The binder covered a mostly helical surface of the target, a DUF6378 domain-containing protein. The patch ran from a pair of glutamates, across polar and basic side chains, to a short loop and the arginine and methionines beyond it. The binder was an antibody Fv, with its heavy chain over most of the patch and its light chain toward the loop.

Target sequence: MEVKEILEQREQTHGTFEEQSSISQTLKHTLGKYSYKLTPQQREAMQMIMHKQARILAGDPNVKDHWVDIAGYATLVAKELKE

Starting design: VH: QVQLVQSGAEVKKPGASVKVSCKASGYTFGFYSISWVRQAPGQGLEWMGVIIGPLNTYYAQKLQGRVTMTTDTSTSTAYMELRSLRSDDTAVYYCARYDWGILDVWGQGTTVTVSS VL: DIQMTQSPSSLSASVGDRVTITCRASEDILKALSWYQQKPGKAPKLLIYAADRLHTGVPSRFSGSGSGTDFTLTISSLQPEDFATYYCQQGDLDTTFGQGTKLEIK

Folding the sequences together gives this model.
């Protein structure tokens, strides 16, 4: 399978790289003033959640793994927190 | 390692344009934005603008209408074009990685000299 | 747009001194404030982000404080390599820098 065909298939499920970047970076910059509350690990998790949101909105919102991945990043943060 | 490498020095006449490139490496280009900052000789840092994705740019008000910032994601390269150059545009031009409002990695700078 | 006013514009100090530089924003920026160090002929480098967090690799003699409109950079015991120009920056989408503070050896 040629690289072009692989990229076109990913665009159907994930959206174009430019669309994903535009959505996720706009979300991050809009919220950035409040980012001082977050640890470096929490910033990374929030960024990855925003990237998954961007894939949902730019691509196919019915791709199960996008939603599973959001839950995964949230869980990684939650398990490091005290009860 | 995260790096921003800029194009070489430029000498221009008043009224010309300059386009400075900024090649990023060592990170996923679309996960961060690029801001441009300039510094005239003996002066402080002056923010020029930021490009947040292909369609979202925020320019310093005094440069509005003269500056264009673009990216080429296939080459991980940002560009800043300044038109209608004047002698007071003589400066070192920096690109910087913009993350959460923070300029955490800087290019080496590109000297642009505007003289008649 | 948000104006950032640094003071002093320059100061002279000796190795071992405690140095304080201030930065005032024209409106409330919460803690969206960064500090940069620049040596002659070099690009600036990040010291402090989120008003009070040290960037990776920055010596612990550097500290930041403040929120809202008034912010401070402190160097607790000045070293020879700390003679440089320091800038504050507000980190909202319409970024602005302070005018800079030049720190010179006495």
């Amino acid at each position: 399978m040629e690289v072009k065909e692989i990229l076109e298939q990913r665009e159907q499920t994930h959206g174009t790289f430019e669309e994903q970047s535009s959505i996720s970076q706009t979300l991050k910059h809009t919220l950035g003033k409040y980012s001082y509350k977050l640890t470096p690990q929490q910033r990374e998790a929030m960024q990855m959640i925003m990237h998954k949101q961007a894939r949902i909105l730019a691509g196919d919102p019915n791709v199960k793994d996008h939603w599973v991945d959001i839950a995964g990043y949230a869980t990684l943060v939650a398990k490091e927190l005290k009860e | 390692q995260v790096q921003l490498v800029q194009s070489g020095a430029e000498v221009k006449k008043p009224g010309a344009s300059v386009k400075v490139s900024c090649k990023a490496s060592g990170y996923t280009f679309g996960f961060y934005s690029i801001s441009w900052v300039r510094q005239a000789p003996g002066q402080g840092l002056e923010w020029m603008g930021v490009i947040i994705g292909p369609l979202n740019t925020y320019y310093a008000q005094k440069l509005q209408g003269r500056v264009t910032m673009t990216t080429d994601t296939s080459t991980s390269t940002a560009y800043m074009e300044l038109r209608s150059l004047r002698s007071d545009d003589t400066a070192v031009y920096y690109c910087a990685r913009y993350d959460w409002g923070i300029l955490d990695v800087w290019g080496q700078g590109t000297t642009v000299t505007v003289s008649s | 747009d948000i104006q950032m006013t640094q003071s002093p514009s320059s100061l002279s100090a000796s190795v071992g001194d405690r140095v304080t530089i201030t930065c005032r924003a024209s409106e409330d920026i919460l803690k969206a404030l960064s500090w940069y160090q620049q040596k002659p002929g070099k690009a600036p480098k990040l010291l402090i982000y989120a008003a009070d967090r040290l960037h990776t690799g920055v010596p612990s003699r550097f500290s930041g404080s403040g929120s809202g409109t008034d912010f401070t950079l402190t160097i607790s015991s000045l070293q020879p390599e700390d003679f440089a120009t320091y800038y504050c920056q507000q980190g909202d989408l319409d970024t602005t820098f302070g005018q800079g503070t030049k720190l010179e050896i006495k």

All structures and binding outcomes here were computed, and none came from an experiment. Numbering runs sequentially along each chain rather than by an antibody scheme. Binder residues are labelled heavy or light, and unlabelled residues belong to the target.

## Step 1: heavy I52S

The heavy I52S variant was predicted to bind the target worse than the starting design. In CDR-H2, the isoleucine had rested against Q25 and H29. Serine still touched Q25 and hydrogen-bonded to H29, while heavy V50 gained contact with H29 and heavy W100 with L31. These gains apparently could not replace a larger nonpolar side chain, and the edit was dropped.

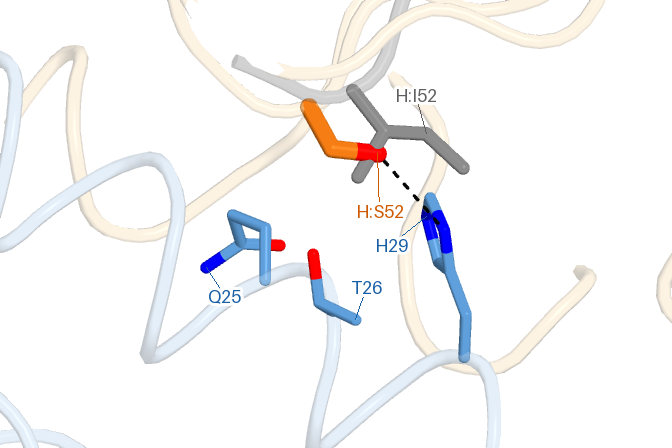
Heavy I52S is shown beside Q25, T26 and H29, with the old side chain in gray, the new one in orange and target residues in blue. These views use one predicted model apiece and draw its polar contacts as dashes; the text goes by what most predictions agree on, which may be fewer bonds.

## Step 2: heavy D99S

With heavy D99S, the modelled binder appeared to bind far less tightly. The CDR-H3 aspartate had formed a salt bridge with K28, which neutral serine could not reproduce. The variant could not be placed on the target with confidence, so its contacts were unknown, but the charge pair had probably helped anchor the loop. Aspartate stayed.

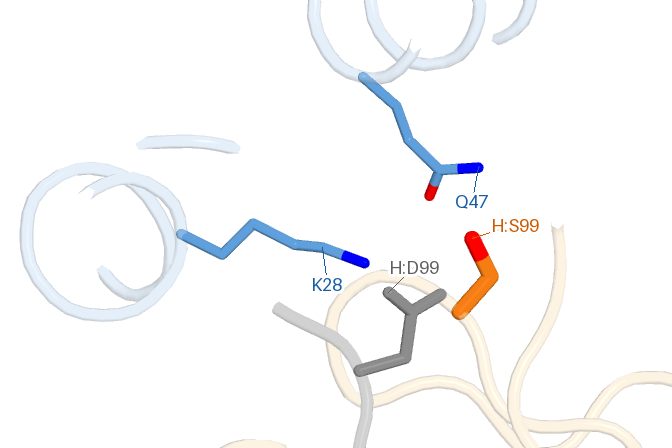
Heavy D99S is shown with the target's K28 and Q47.

## Step 3: heavy G30Q

In the model, heavy G30Q left binding about where it had been. Glutamine kept this CDR-H1 position's backbone hydrogen bond to S21 and added contact with F17. There was evidently room for a side chain but little to gain from this one, so the starting design remained the best design so far.

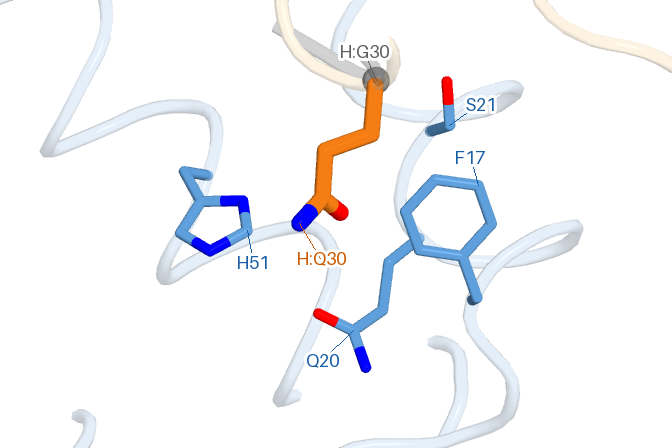
Heavy G30Q is shown near the target's F17, Q20, S21 and H51.

## Step 4: heavy I52L

The heavy I52L variant was predicted to bind better. Leucine lay against Q25 and H29, just as isoleucine had, and the backbone bond from heavy G30 to S21 disappeared. The contacts alone did not explain the gain. Leucine branches one carbon farther from the backbone, which may have given a closer fit to the helix. This became the best design so far.

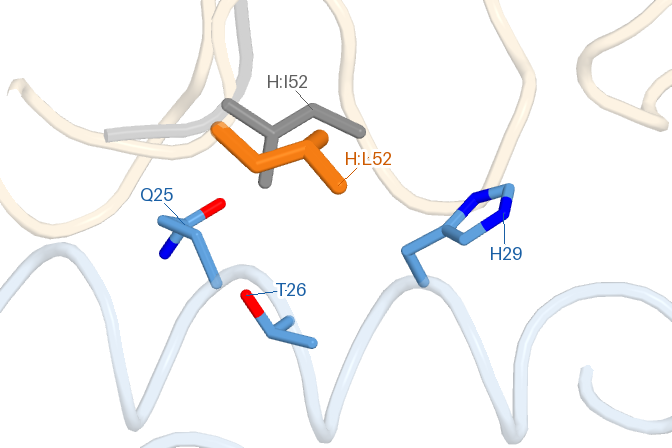
Heavy I52L is shown against the target's Q25, T26 and H29.

## Step 5: light R53K

With light R53K, predicted binding was about as tight as in the best design so far. The CDR-L2 arginine had hydrogen-bonded to the backbone of Y36 and L38, while sitting near the like charge of R43. Lysine only grazed Y36 and L38. Weaker bonding may have been offset by less repulsion, and the edit was not kept.

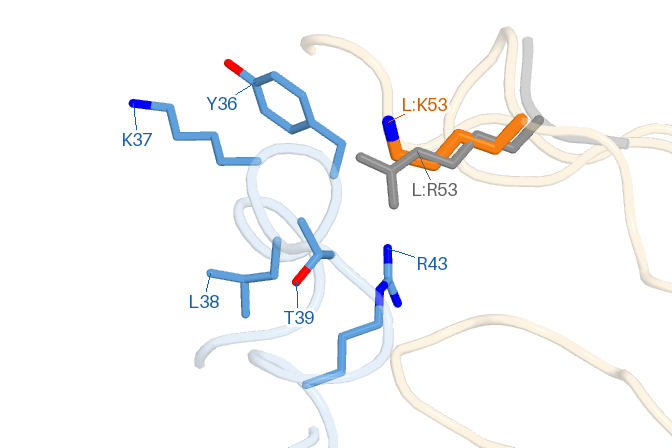
Light R53K is shown with the target's Y36, K37, L38, T39 and R43.

## Step 6: heavy F31P

Heavy F31P left the modelled binder much worse at binding. In CDR-H1, the phenylalanine had made backbone hydrogen bonds to Q25 and K28 and leaned on H51. Proline held no lasting contact, and heavy L52 came away from Q25. Proline removes the aromatic ring, lacks an amide hydrogen and restricts the backbone, and any of these could have contributed. Phenylalanine stayed.

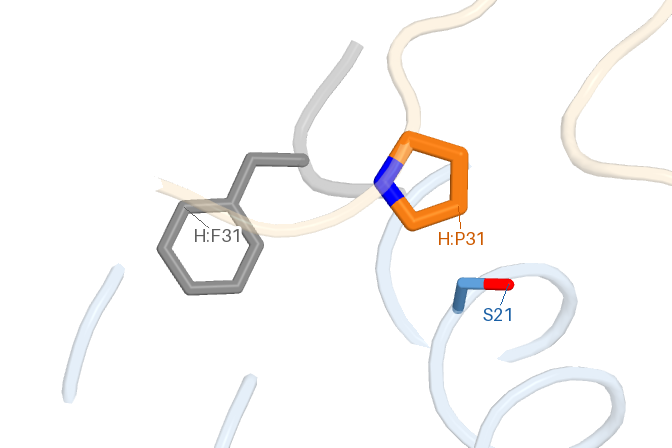
Heavy F31P is shown near the target's S21, with the old binder laid onto the new pose.

## Step 7: heavy S33T

Predicted binding was worse for the heavy S33T variant. The CDR-H1 serine had hydrogen-bonded to Q25, whereas threonine scarcely reached it. Heavy L55 also lost its hold on E19 and S22, although heavy G30 regained its bond to S21. The extra methyl group may have turned the hydroxyl away and shifted the neighbouring loop. The edit was dropped.

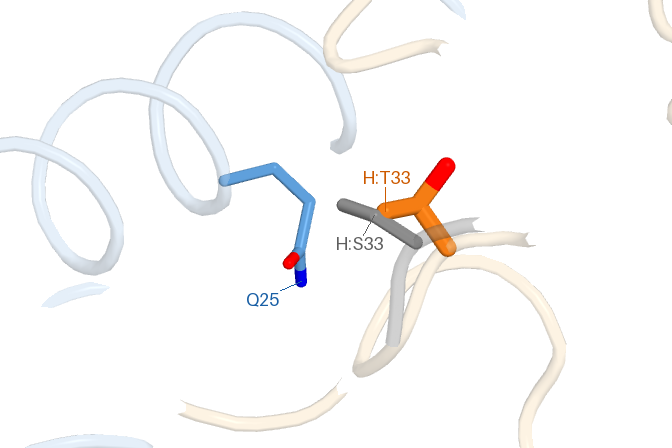
Heavy S33T is shown next to the target's Q25.

## Step 8: light L93Y

With light L93Y, the binder appeared to bind about as tightly in the model. Leucine and tyrosine both rested on H29 from CDR-L3. The ring and hydroxyl found no new partner, which probably explained the lack of change. Leucine was retained.

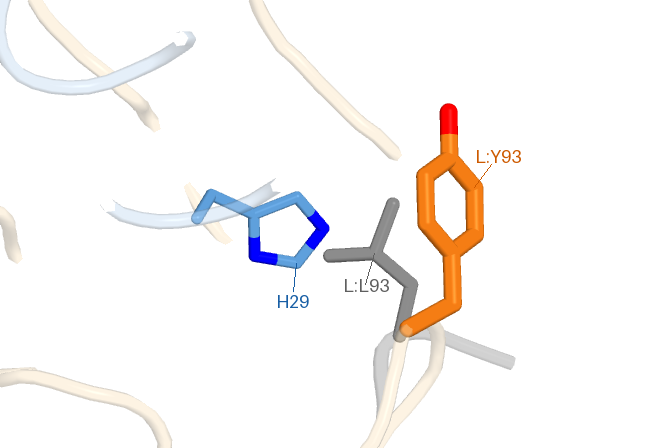
Light L93Y is shown beside the target's H29.

## Step 9: heavy L55W

In the model, heavy L55W left the binder about equally good at binding. Tryptophan reproduced the CDR-H2 leucine's contacts with E19 and S22, including the backbone bond to S22. Backbone bonds also appeared from heavy G30 to S21 and from heavy S33 to Q25, without a clear benefit. The site seemed to tolerate extra bulk, but the edit was not carried forward.

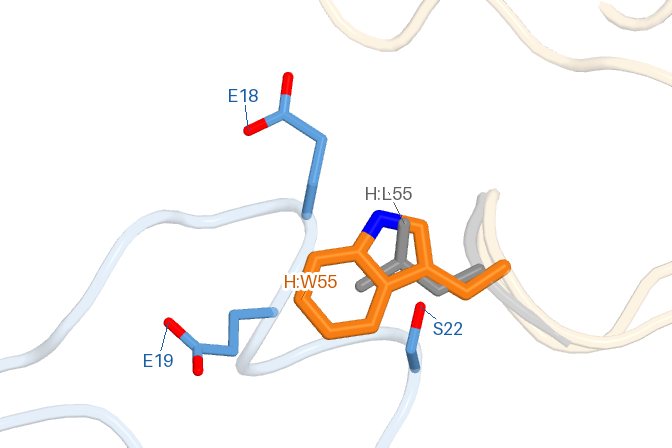
Heavy L55W is shown with the target's E18, E19 and S22.

## Step 10: heavy G101T

The heavy G101T variant was predicted to bind better. The CDR-H3 glycine had made no consistent contact, while threonine settled against G32, where the lack of a side chain leaves the helix open to close approach. Heavy W100 also reached M46, and light D92 formed a salt bridge with K33. Threonine may have both filled a gap and steadied the loop. This became the best design so far.

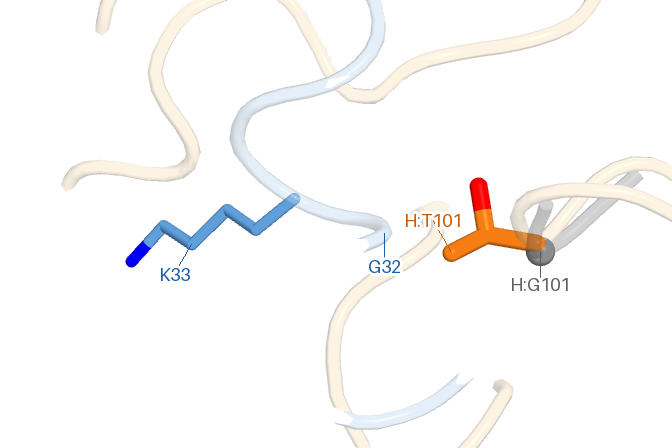
Heavy G101T is shown near the target's G32 and K33.

## Step 11: heavy P54R

With heavy P54R, the modelled binder appeared to bind less tightly. The CDR-H2 proline had sat against E18. Arginine kept that contact and added a salt bridge to E18 and a backbone bond to S22, while heavy G30 bonded to S21 and heavy Y58 met H29. These gains did not account for the outcome. Perhaps confining and desolvating a long charged side chain cost more than it returned. The edit was dropped.

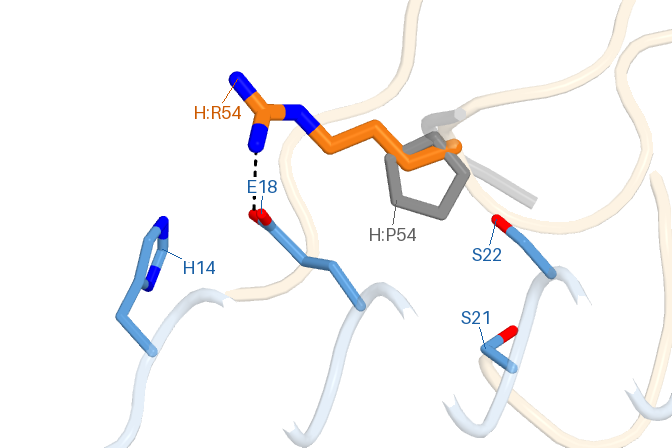
Heavy P54R is shown with the target's H14, E18, S21 and S22.

## Step 12: heavy L55D

Heavy L55D left the binder worse at binding in the model. In the best design so far, this leucine touched E18, E19 and S22 and bonded to S22 through its backbone. Aspartate kept none of these reliably, and heavy P54 lost E18. Since tryptophan had been tolerated, the likely problem was a short, negative side chain facing the glutamates. Leucine stayed.

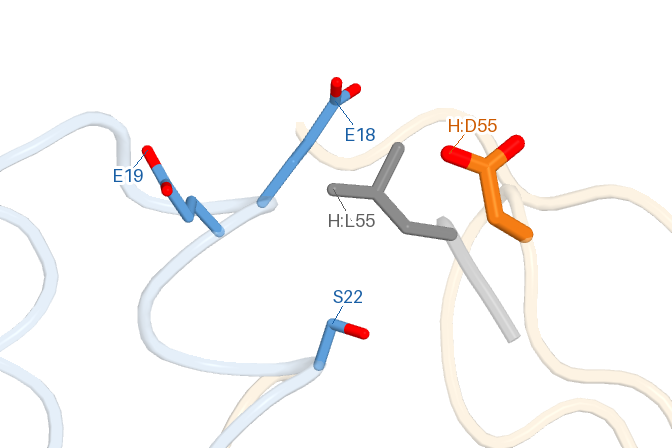
Heavy L55D is shown facing the target's E18, E19 and S22.

## Step 13: heavy P54A

The heavy P54A variant was predicted to bind better. Alanine kept proline's contact with E18 and added a backbone hydrogen bond to S21. Heavy L52 reached T26, while heavy L55 gave up side-chain contact with E19 and S22. Arginine had also freed this backbone from the proline ring, so the advantage probably lay in doing so with a small, neutral residue. This became the best design so far.

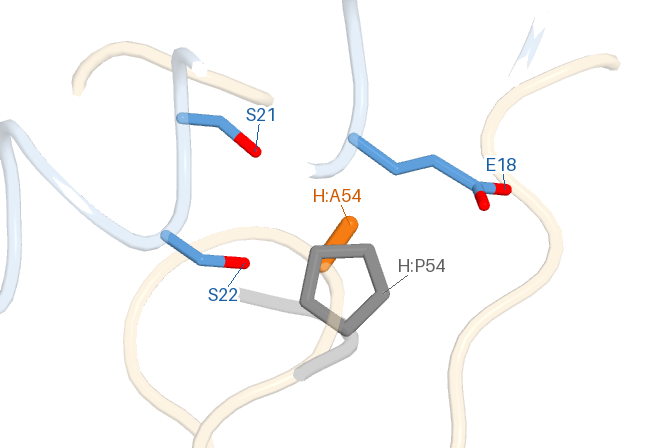
Heavy P54A is shown beside the target's E18, S21 and S22.

## Step 14: heavy W100E

With heavy W100E, predicted binding was far weaker. The CDR-H3 tryptophan had spread across K28, S35, R43, M46 and M50. Glutamate instead touched L31 and G32, hydrogen-bonded to S35 and Q47, and formed a salt bridge with R43, as did heavy D99. Meanwhile, heavy F31 lost M48, heavy L52 lost T26 and light D28 lost its bond to K33. The new polar contacts apparently could not replace a broad ring against the methionines, and tryptophan stayed.

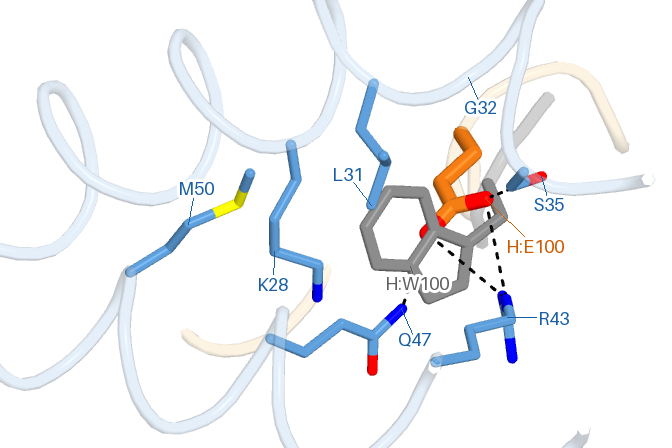
Heavy W100E is shown among the target's K28, L31, G32, S35, R43, Q47 and M50.

## Step 15: light L93S

In the model, light L93S made little difference to binding. By this stage the leucine met H29 through a backbone hydrogen bond, and serine made no persistent contact. Together with the tyrosine result, this suggested that the position contributed little. The edit was not kept.

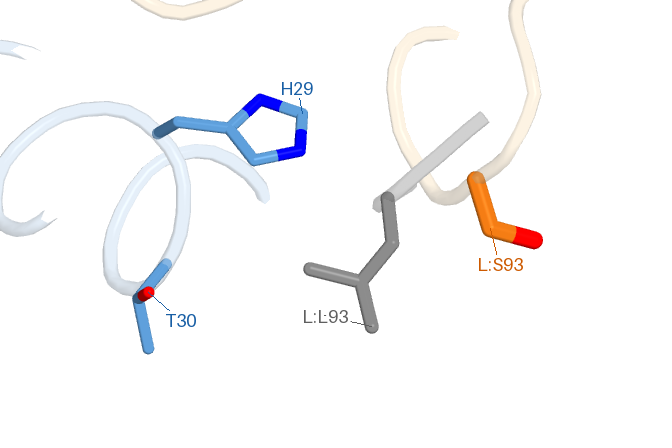
Light L93S is shown near the target's H29 and T30.

## Step 16: light D28E

The light D28E variant was predicted to bind about the same. Both acids at this CDR-L1 position made a backbone hydrogen bond to K33, an interaction unlikely to depend on side-chain length. The best design so far was unchanged.

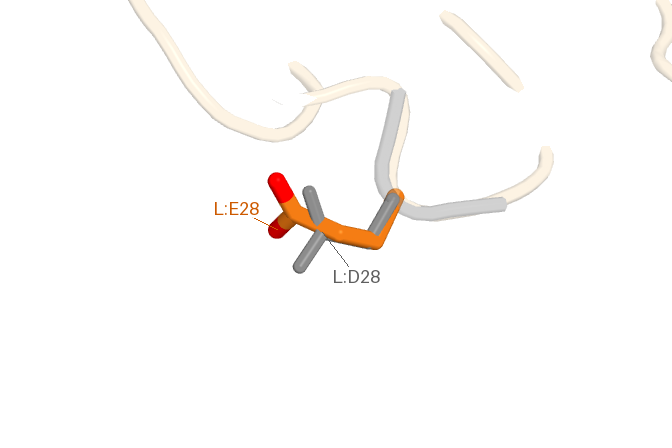
Light D28E is shown alone, with no target residue close enough to be drawn.

## Step 17: heavy L52I

With heavy L52I, the modelled binder appeared to bind less tightly. Restoring isoleucine preserved contact with Q25, T26 and H29. However, heavy S33 lost its bond to Q25 and heavy W100 lost M46, while heavy G30 regained S21 and heavy L55 regained side-chain contact with S22. As in step 4, branching next to the backbone seemed to fit less well, and leucine was kept.

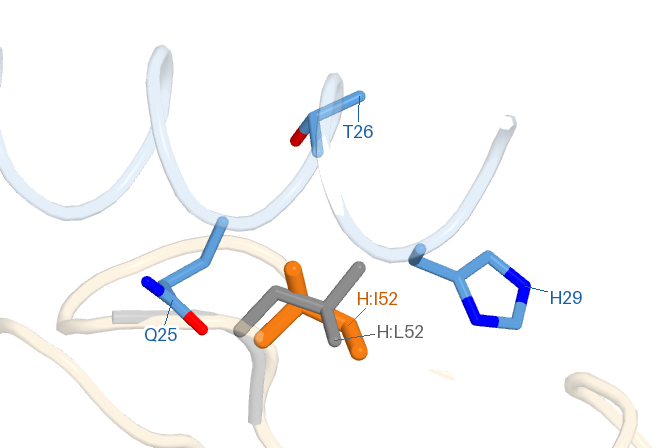
Heavy L52I is shown against the target's Q25, T26 and H29.

## The final design

The best design overall came from step 13 and carried heavy I52L, heavy G101T and heavy P54A. It was predicted to bind far better than the start, with a confidently modelled interface.

Final design: VH: QVQLVQSGAEVKKPGASVKVSCKASGYTFGFYSISWVRQAPGQGLEWMGVILGALNTYYAQKLQGRVTMTTDTSTSTAYMELRSLRSDDTAVYYCARYDWTILDVWGQGTTVTVSS VL: DIQMTQSPSSLSASVGDRVTITCRASEDILKALSWYQQKPGKAPKLLIYAADRLHTGVPSRFSGSGSGTDFTLTISSLQPEDFATYYCQQGDLDTTFGQGTKLEIK

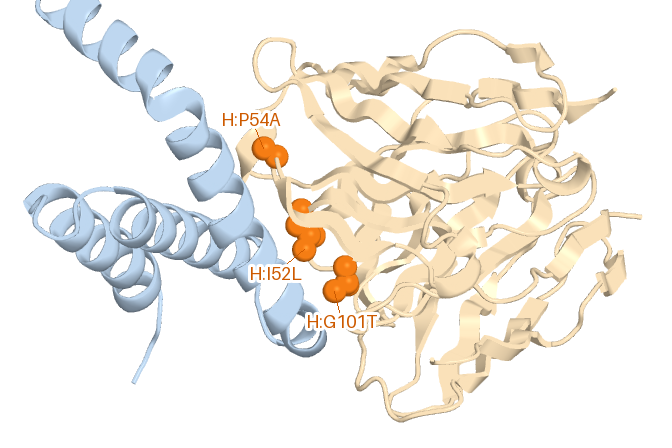
The whole final complex is shown with the target in pale blue, the binder in pale orange and side chains that differ from the start as orange spheres.

## What this target wants

The predictions favored an interface built on heavy F31, heavy D99 and heavy W100, where the replacements tried were the most damaging. These supplied an aromatic residue near M48 and H51 with backbone bonds to Q25 and K28, an acid paired with K28, and a large ring against M46 and M50.

Around that core, they favored modest side chains that fitted closely: leucine at heavy 52 over Q25, T26 and H29, serine at heavy 33 for Q25, alanine at heavy 54 by E18 and S21, and threonine at heavy 101 against G32. Heavy 55 accepted leucine or tryptophan. Heavy 30 and light 28, 53 and 93 tolerated the edits tried without benefiting from them.

The predictions argued against proline at heavy 31, threonine at heavy 33, serine or isoleucine at heavy 52, arginine at heavy 54, an acid facing E18 and E19, and removal of the charge at heavy 99. They also argued against trading the ring at heavy 100 for an acid, even one that formed new hydrogen bonds and a salt bridge.